Designing a nanobody against the ribonuclease P protein

The target is the protein component of ribonuclease P from Bacillota. All structures here are predicted, and every effect comes from comparing computed interfaces, with nothing measured.

Target sequence: MTFIKGLRLNKEFAEVYNKGGSVVNRFLVLYYLPKDQEYTRVGFSVGKKFGNAVKRNRMKRILREICRLHMKQINKGFNCIIIARPRGAGENYQTIEKSFLKLADKARLLRKEMLDCEIPSDSGDPVLS

Starting nanobody: QVQLVESGGGLVQAGGSLRLSCAASGYTDDIPVMGWFRQAPGKEREGVAAMFIWADVTLYADSVKGRFTISRDKGKNTVYLQMDSLKPEDTATYYCAAEAITEDYRLERHWGQGTQVTVSS

Predicted starting complex, target first:
Amino acid sequence: MTFIKGLRLNKEFAEVYNKGGSVVNRFLVLYYLPKDQEYTRVGFSVGKKFGNAVKRNRMKRILREICRLHMKQINKGFNCIIIARPRGAGENYQTIEKSFLKLADKARLLRKEMLDCEIPSDSGDPVLS
Amino acid sequence: QVQLVESGGGLVQAGGSLRLSCAASGYTDDIPVMGWFRQAPGKEREGVAAMFIWADVTLYADSVKGRFTISRDKGKNTVYLQMDSLKPEDTATYYCAAEAITEDYRLERHWGQGTQVTVSS
């Protein structure tokens, strides 16, 4: 359960940007880098172009909660940066959550085990999202 | 459709300074990141400095930290790289790069033509 940690150091941010991959969708940009480690680090970035401090802090809270709630579905062994696109200002939690999950899937950050659990159960299905 | 125009390269003695500039034009509204890479002969292209415009973050490679400064003109898509205390090891072709988002949600890296920086010992 210590599989998700904060990405706080500019050095770690720089490594992901310079060496990692990227995916984007309507509301989010995700940079990701595989690491030989037993946890995943995630940094959230919501800059001044997104909006005022209230809007930025709200989006940071939304992104942190989405990661917290889905931490078991996220593969370990990555350093990730999630940037909120300015166009996402005003969107609700559910819209951003769907955007995050689609983007994480596009980057192959979602556990295969979760997909298997969704498909084969005949008695007690795991619920996705 | 993003175009990058670099300037400022040249020959300089060790310990000297150069200032590179990079102007982005074309469809520039969706550029979250601009930065500088360099490539020496026989080596891989490496990141030097980046400005995450949507994240309010500037980043530097360890090898240039404290000597190089990335900056941006307010309200323009022009970035600069001030290079001080240059060493022969900084000799490389320097490339401006911009990350732009396409209408079909792809993040494309656009490169300038490169400008040569040569630091003599």

Numbering runs sequentially along each chain, without an antibody numbering scheme. The nanobody's CDR2 supplies much of the starting interface. Its F52 packs against target F13, Y17, Y31 and I83, while W54, A55 and D56 hydrogen-bond to target G47, S45 and K48, respectively. In CDR1, D30 forms a salt bridge with target R85. In CDR3, I101, Y105 and L107 rest on target V24 to R26, Y31 and R85.

Every mutation is in the nanobody. Each trial is compared with the parent sequence, meaning the best design so far.

Trial 1. With A55Q applied, binding is presumably reduced. The CDR2 alanine hydrogen-bonds to target S45 through its backbone. Glutamine also bonds to S45 and packs against it and G47, but the neighbouring binder W54 loses its backbone bond to target G47. The longer side chain may disturb the loop's seating.

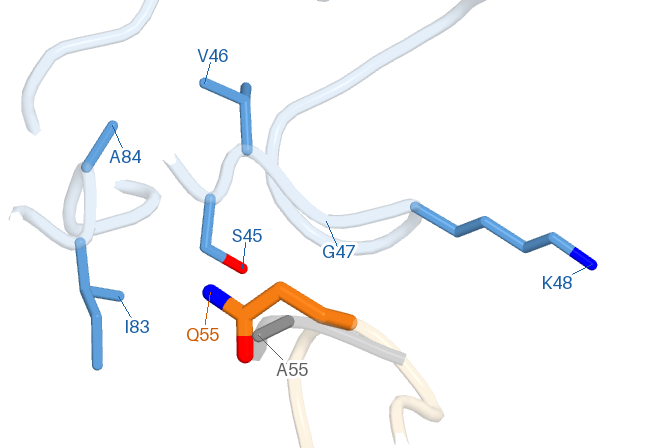
A55Q beside target S45 and G47, with the old side chain gray, the new one orange and target residues blue. Here and below, any dashes link polar atoms that lie close in one sampled model; the text goes by what most predictions agree on, which may be fewer bonds.

Trial 2. I101V: predicted binding improves over the parent sequence. In CDR3, isoleucine packs against target V24 and R85, whereas the shorter valine reaches only V24. Binder R72 also approaches the like-charged target K49, so the contacts do not explain the gain. I101V is carried forward.

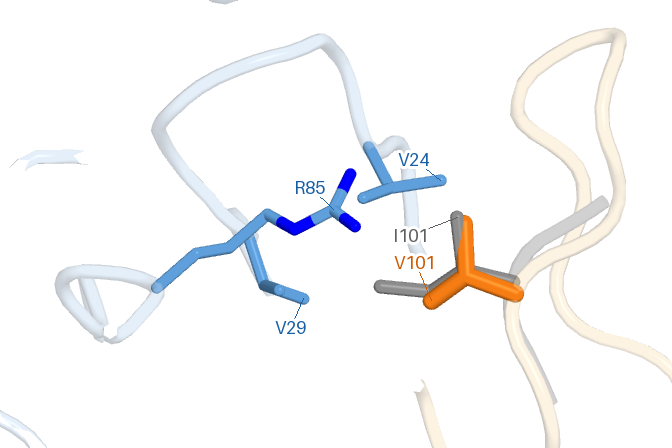
I101V with target V24, V29 and R85.

Trial 3. Versus the parent sequence, the W54F+V57Y+Y105F variant is probably a much weaker binder. In the parent, W54 lies against target V29, R85 and P86, V57 against F13, and Y105 against V24 to R26. The variant has no reliable modelled placement, and no single mutation can be blamed.

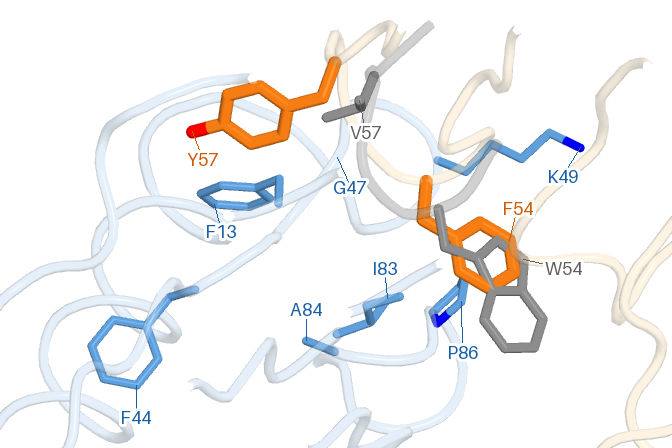
W54F and V57Y near target F13, G47 and P86.

Trial 4. Predicted binding with W54F worsens sharply. Phenylalanine keeps the backbone bond to target G47 and the packing on R85 and P86, but misses V29. The bonds from binder A55 to target S45 and binder R109 to target Y17 also go. In this parent, the smaller ring may let the interface shift.

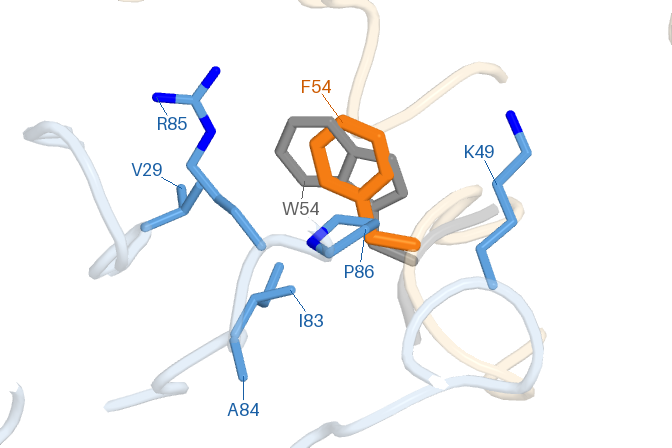
W54F among target V29, R85 and P86.

Trial 5. Against the parent sequence, the R109L variant roughly ties on predicted affinity. The CDR3 arginine hydrogen-bonds to target Y17, while leucine makes no lasting contact. That bond seems dispensable, though easing the repulsion between binder R72 and target K49 could mask a cost. The parent stays.

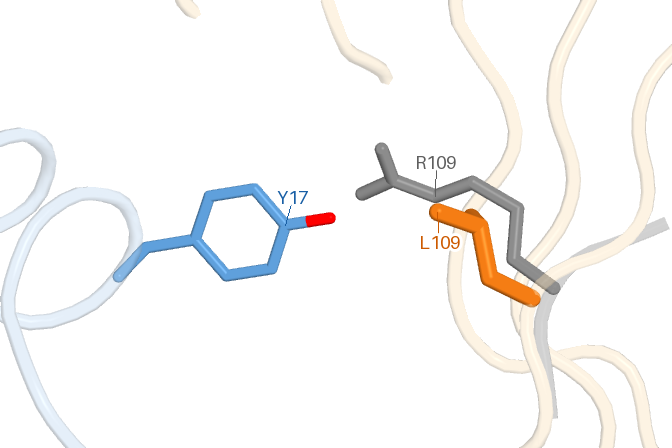
R109L and target Y17.

Trial 6. With D56E applied, binding is expected to fall steeply. The CDR2 aspartate fits against target G47 and K48 and bonds to the K48 backbone. Glutamate only grazes K48, and binder A55 loses its bond to target S45. The charge is unchanged, which suggests that side-chain length matters here.

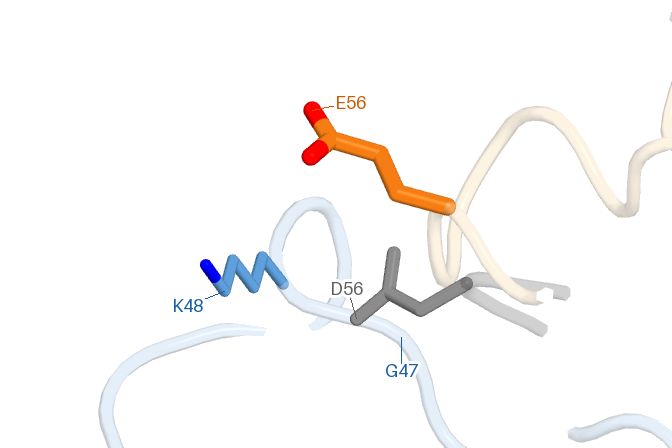
D56E beside target G47 and K48.

Trial 7. A55I: modelled binding deteriorates greatly versus the parent sequence. Isoleucine packs against target S45, V46, G47 and I83, but the backbone bond to S45 disappears, as does the bond from binder D56 to target K48. As with glutamine, added bulk seems to come at a neighbour's expense.

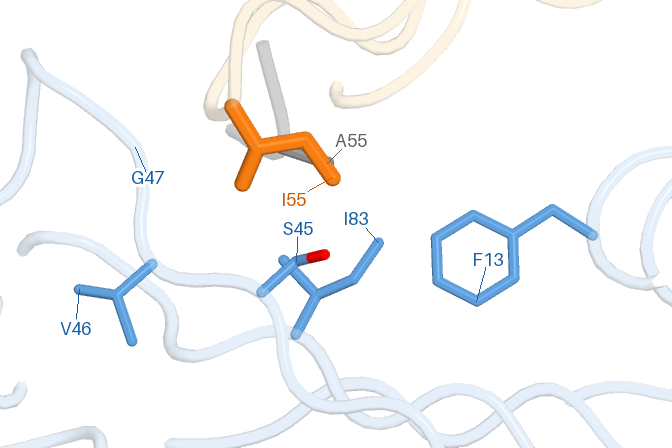
A55I among target S45, V46, G47 and I83.

Trial 8. Versus the parent sequence, the D56N variant is probably far weaker at binding. Asparagine is about the size of aspartate but uncharged, and it holds neither target G47 nor K48. Taken with D56E, this suggests that the site needs both short reach and negative charge.

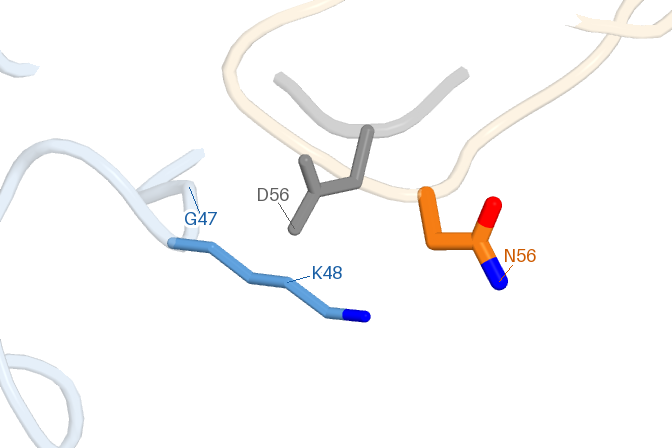
D56N beside target G47 and K48.

Trial 9. Predicted binding with A50M+W54F+V101I improves. M50 brushes target Y17, where alanine had no stable contact. F54 keeps the G47 backbone bond and exchanges target V29 for K49, while I101 regains target R85. W54F alone is strongly unfavourable and V101I undoes an earlier gain, so context evidently matters, though no mutation can be credited separately. All three enter the parent sequence.

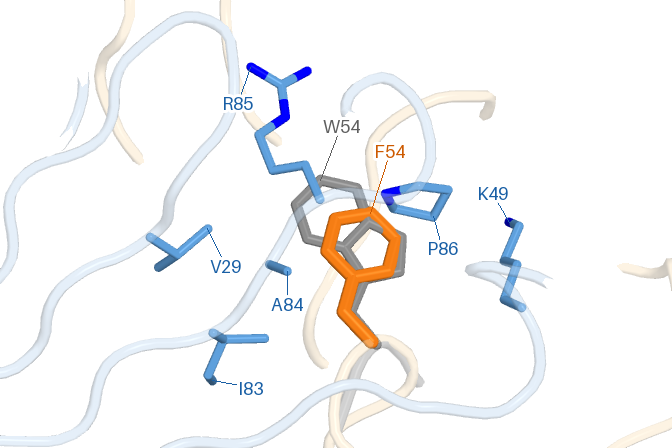
W54F with target V29, K49, R85 and P86.

Trial 10. Against the parent sequence, the F52W variant is about level on predicted affinity. Phenylalanine packs against target F13 and Y17. Tryptophan keeps Y17 and trades F13 for packing and a hydrogen bond with Y31, while binder E99 loses its hold on target Y17. Gains and losses may cancel, and F52 stays.

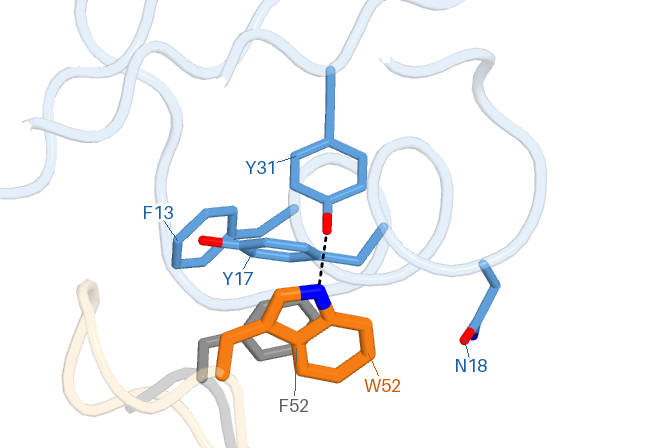
F52W among target F13, Y17 and Y31.

Trial 11. With T58S applied, binding is presumably maintained. The CDR2 threonine only skims target N10, and serine makes a backbone hydrogen bond to it. The position seems peripheral, and the parent is kept.

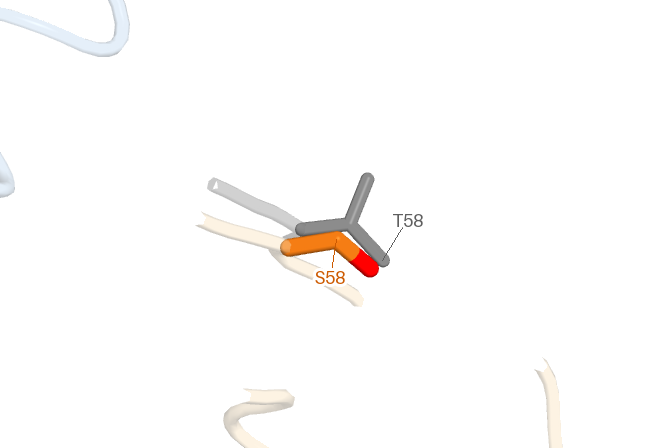
T58S, with no target residue near enough to draw.

Trial 12. F52Y+I53T+F54N: computed binding falls far below that of the parent sequence. The nanobody shifts. Y52 leaves target F13 for A14 and N18, and T53 grazes Y17 and S45 instead of K49. N54 bonds to the target V46 backbone but gives up the ring's packing on K49, R85 and P86. Binder D56 also loses its bond to target K48. The new polar contacts apparently cannot replace the old fit.

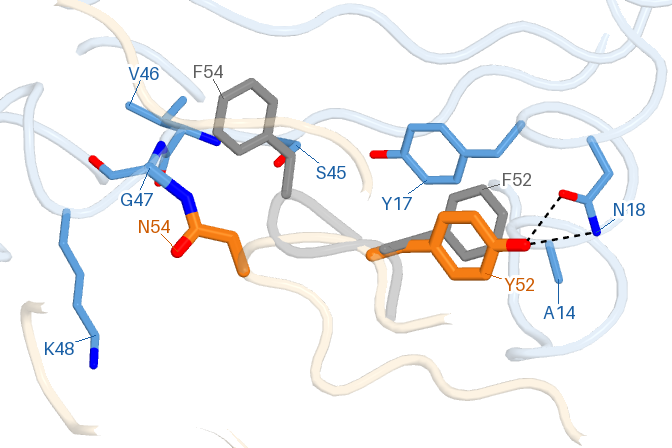
F54N and F52Y near target Y17, N18, V46 and G47, with the old binder laid onto the new pose.

Trial 13. Versus the parent sequence, the D30W+F52L+D56T variant is probably much the weaker binder. It removes the acid paired with target R85, the ring against F13 and Y17, and the aspartate at K48. No trustworthy pose emerges. The loss fits the earlier sensitivity of position 56, but any of the three could contribute.

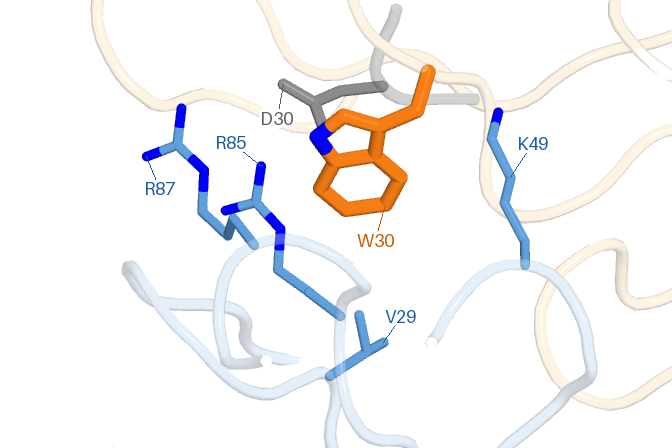
D30W near target R85 and R87, with the variant laid onto the earlier design's pose.

Trial 14. Predicted binding with E99D worsens greatly. The CDR3 glutamate hydrogen-bonds to target Y17. The shorter aspartate still touches Y17 but bonds to Y31, and binder F54 loses its backbone bond to target G47. Shortening this side chain may pull the interface out of alignment.

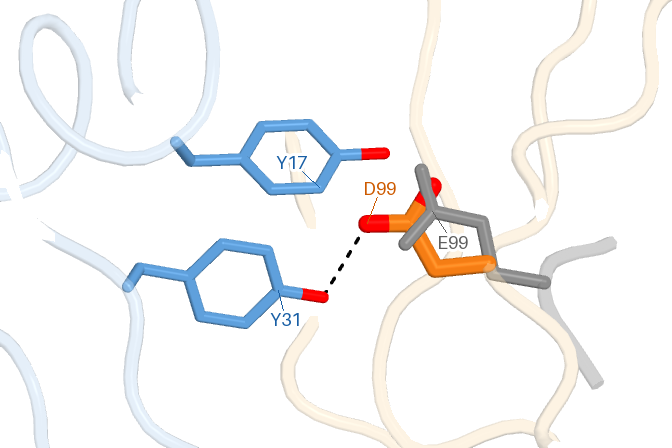
E99D with target Y17 and Y31.

Trial 15. Against the parent sequence, the L107D variant loses heavily on predicted affinity. The CDR3 leucine covers target V24 and Y31, and with aspartate the complex cannot be modelled with confidence. A short, charged side chain is probably costly to bury on this hydrophobic patch.

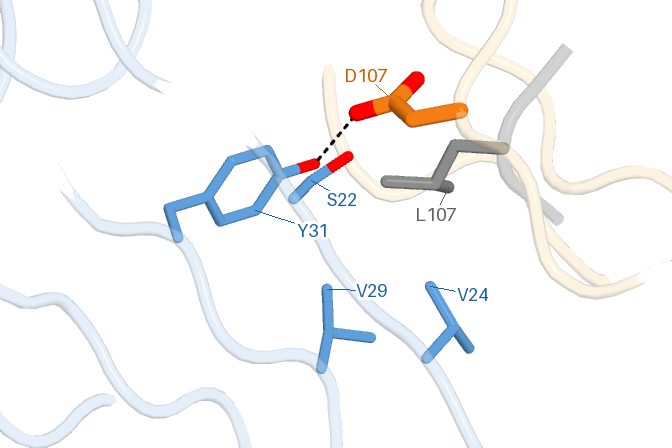
L107D beside target V24 and Y31.

Trial 16. With V57L+R106N+L107K applied, binding is presumably reduced. L57 keeps target F13 and adds N10, while N106, like the arginine, hardly meets target V24. K107 packs against V24 and bonds to target S22 and Y31. Lysine's long hydrocarbon stem may partly stand in for leucine, but its effect is not isolated.

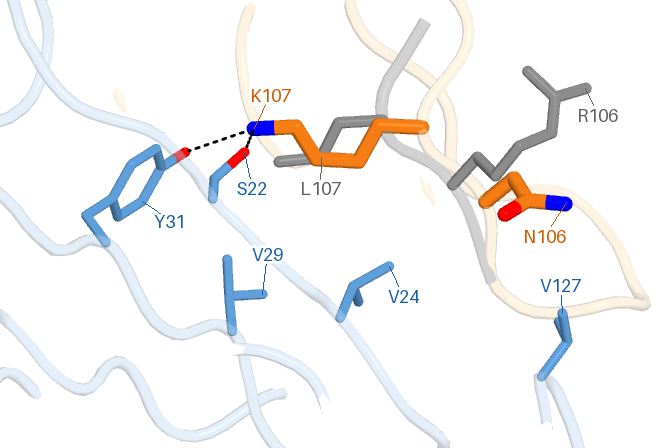
L107K and R106N near target S22, V24 and Y31.

Trial 17. F52H: predicted binding improves over the parent sequence. Histidine keeps target F13, leaves Y17, packs against Y31 and I83, and hydrogen-bonds to Y31. Binder A55 regains its bond to target S45. Tryptophan also bonds to Y31 without a net gain, so the benefit may lie in making that bond with a compact ring. F52H is carried forward.

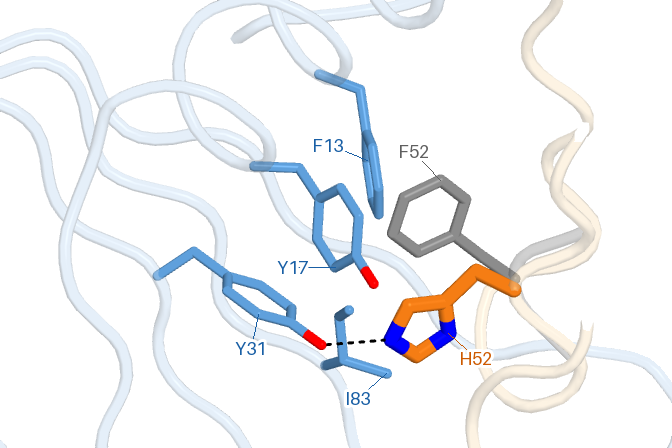
F52H among target F13, Y17, Y31 and I83.

Trial 18. Versus the parent sequence, the H52M variant is probably the weaker binder. Methionine packs against target F13, Y17 and Y31, but loses I83 and the hydrogen bond to Y31. Flexible hydrophobic packing seems a poor substitute for the small polar ring, and H52 stays.

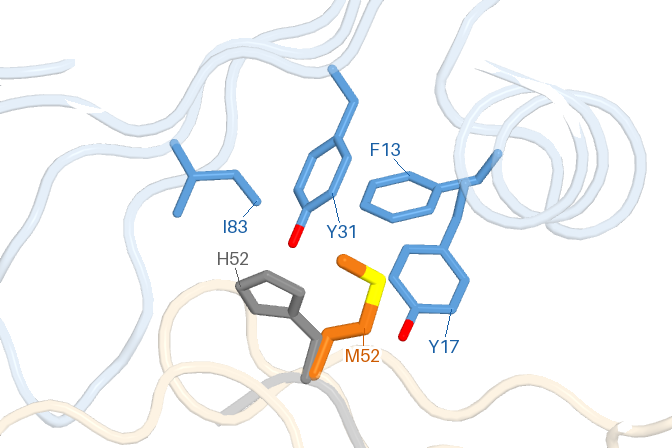
H52M among target F13, Y17, Y31 and I83.

The best design comes from trial 17. It differs from the start by A50M+F52H+W54F and is predicted to bind far better, with a confidently modelled interface.

Final nanobody: QVQLVESGGGLVQAGGSLRLSCAASGYTDDIPVMGWFRQAPGKEREGVAMMHIFADVTLYADSVKGRFTISRDKGKNTVYLQMDSLKPEDTATYYCAAEAITEDYRLERHWGQGTQVTVSS

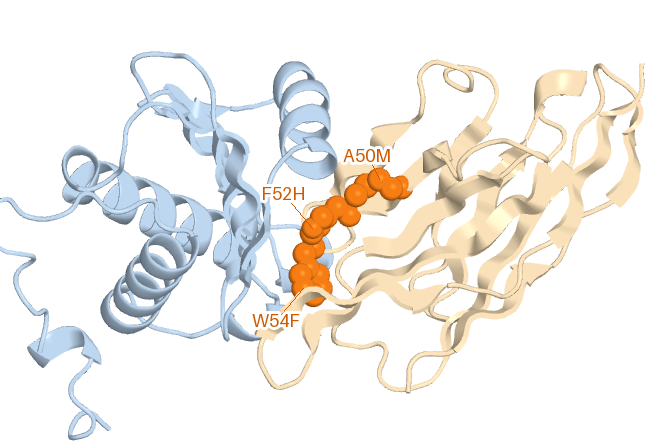
The final complex, with the target pale blue, the binder pale orange and side chains that differ from the start as orange spheres.

For this target, the predictions favor a closely fitted CDR2. Binder position 52 does best with a compact ring that packs among target F13, Y31 and I83 and bonds to Y31. Position 54 suits an aromatic against target R85 and P86, with its backbone bonded to G47, although phenylalanine is favoured only in company with M50 and I101. Position 55 does best as a small alanine beside target S45, and position 56 as aspartate at the K48 backbone.

In CDR3, the predictions favor glutamate at 99 to reach target Y17 and leucine at 107 against target V24. Binder D30, paired with target R85, and Y105, against target V24 to R26, remain in the final interface, though neither is tested alone. Positions 58 and 109 tolerate the changes tried. The models argue against bulk at 55, a longer or neutral side chain at 56, a shorter acid at 99 and aspartate at 107.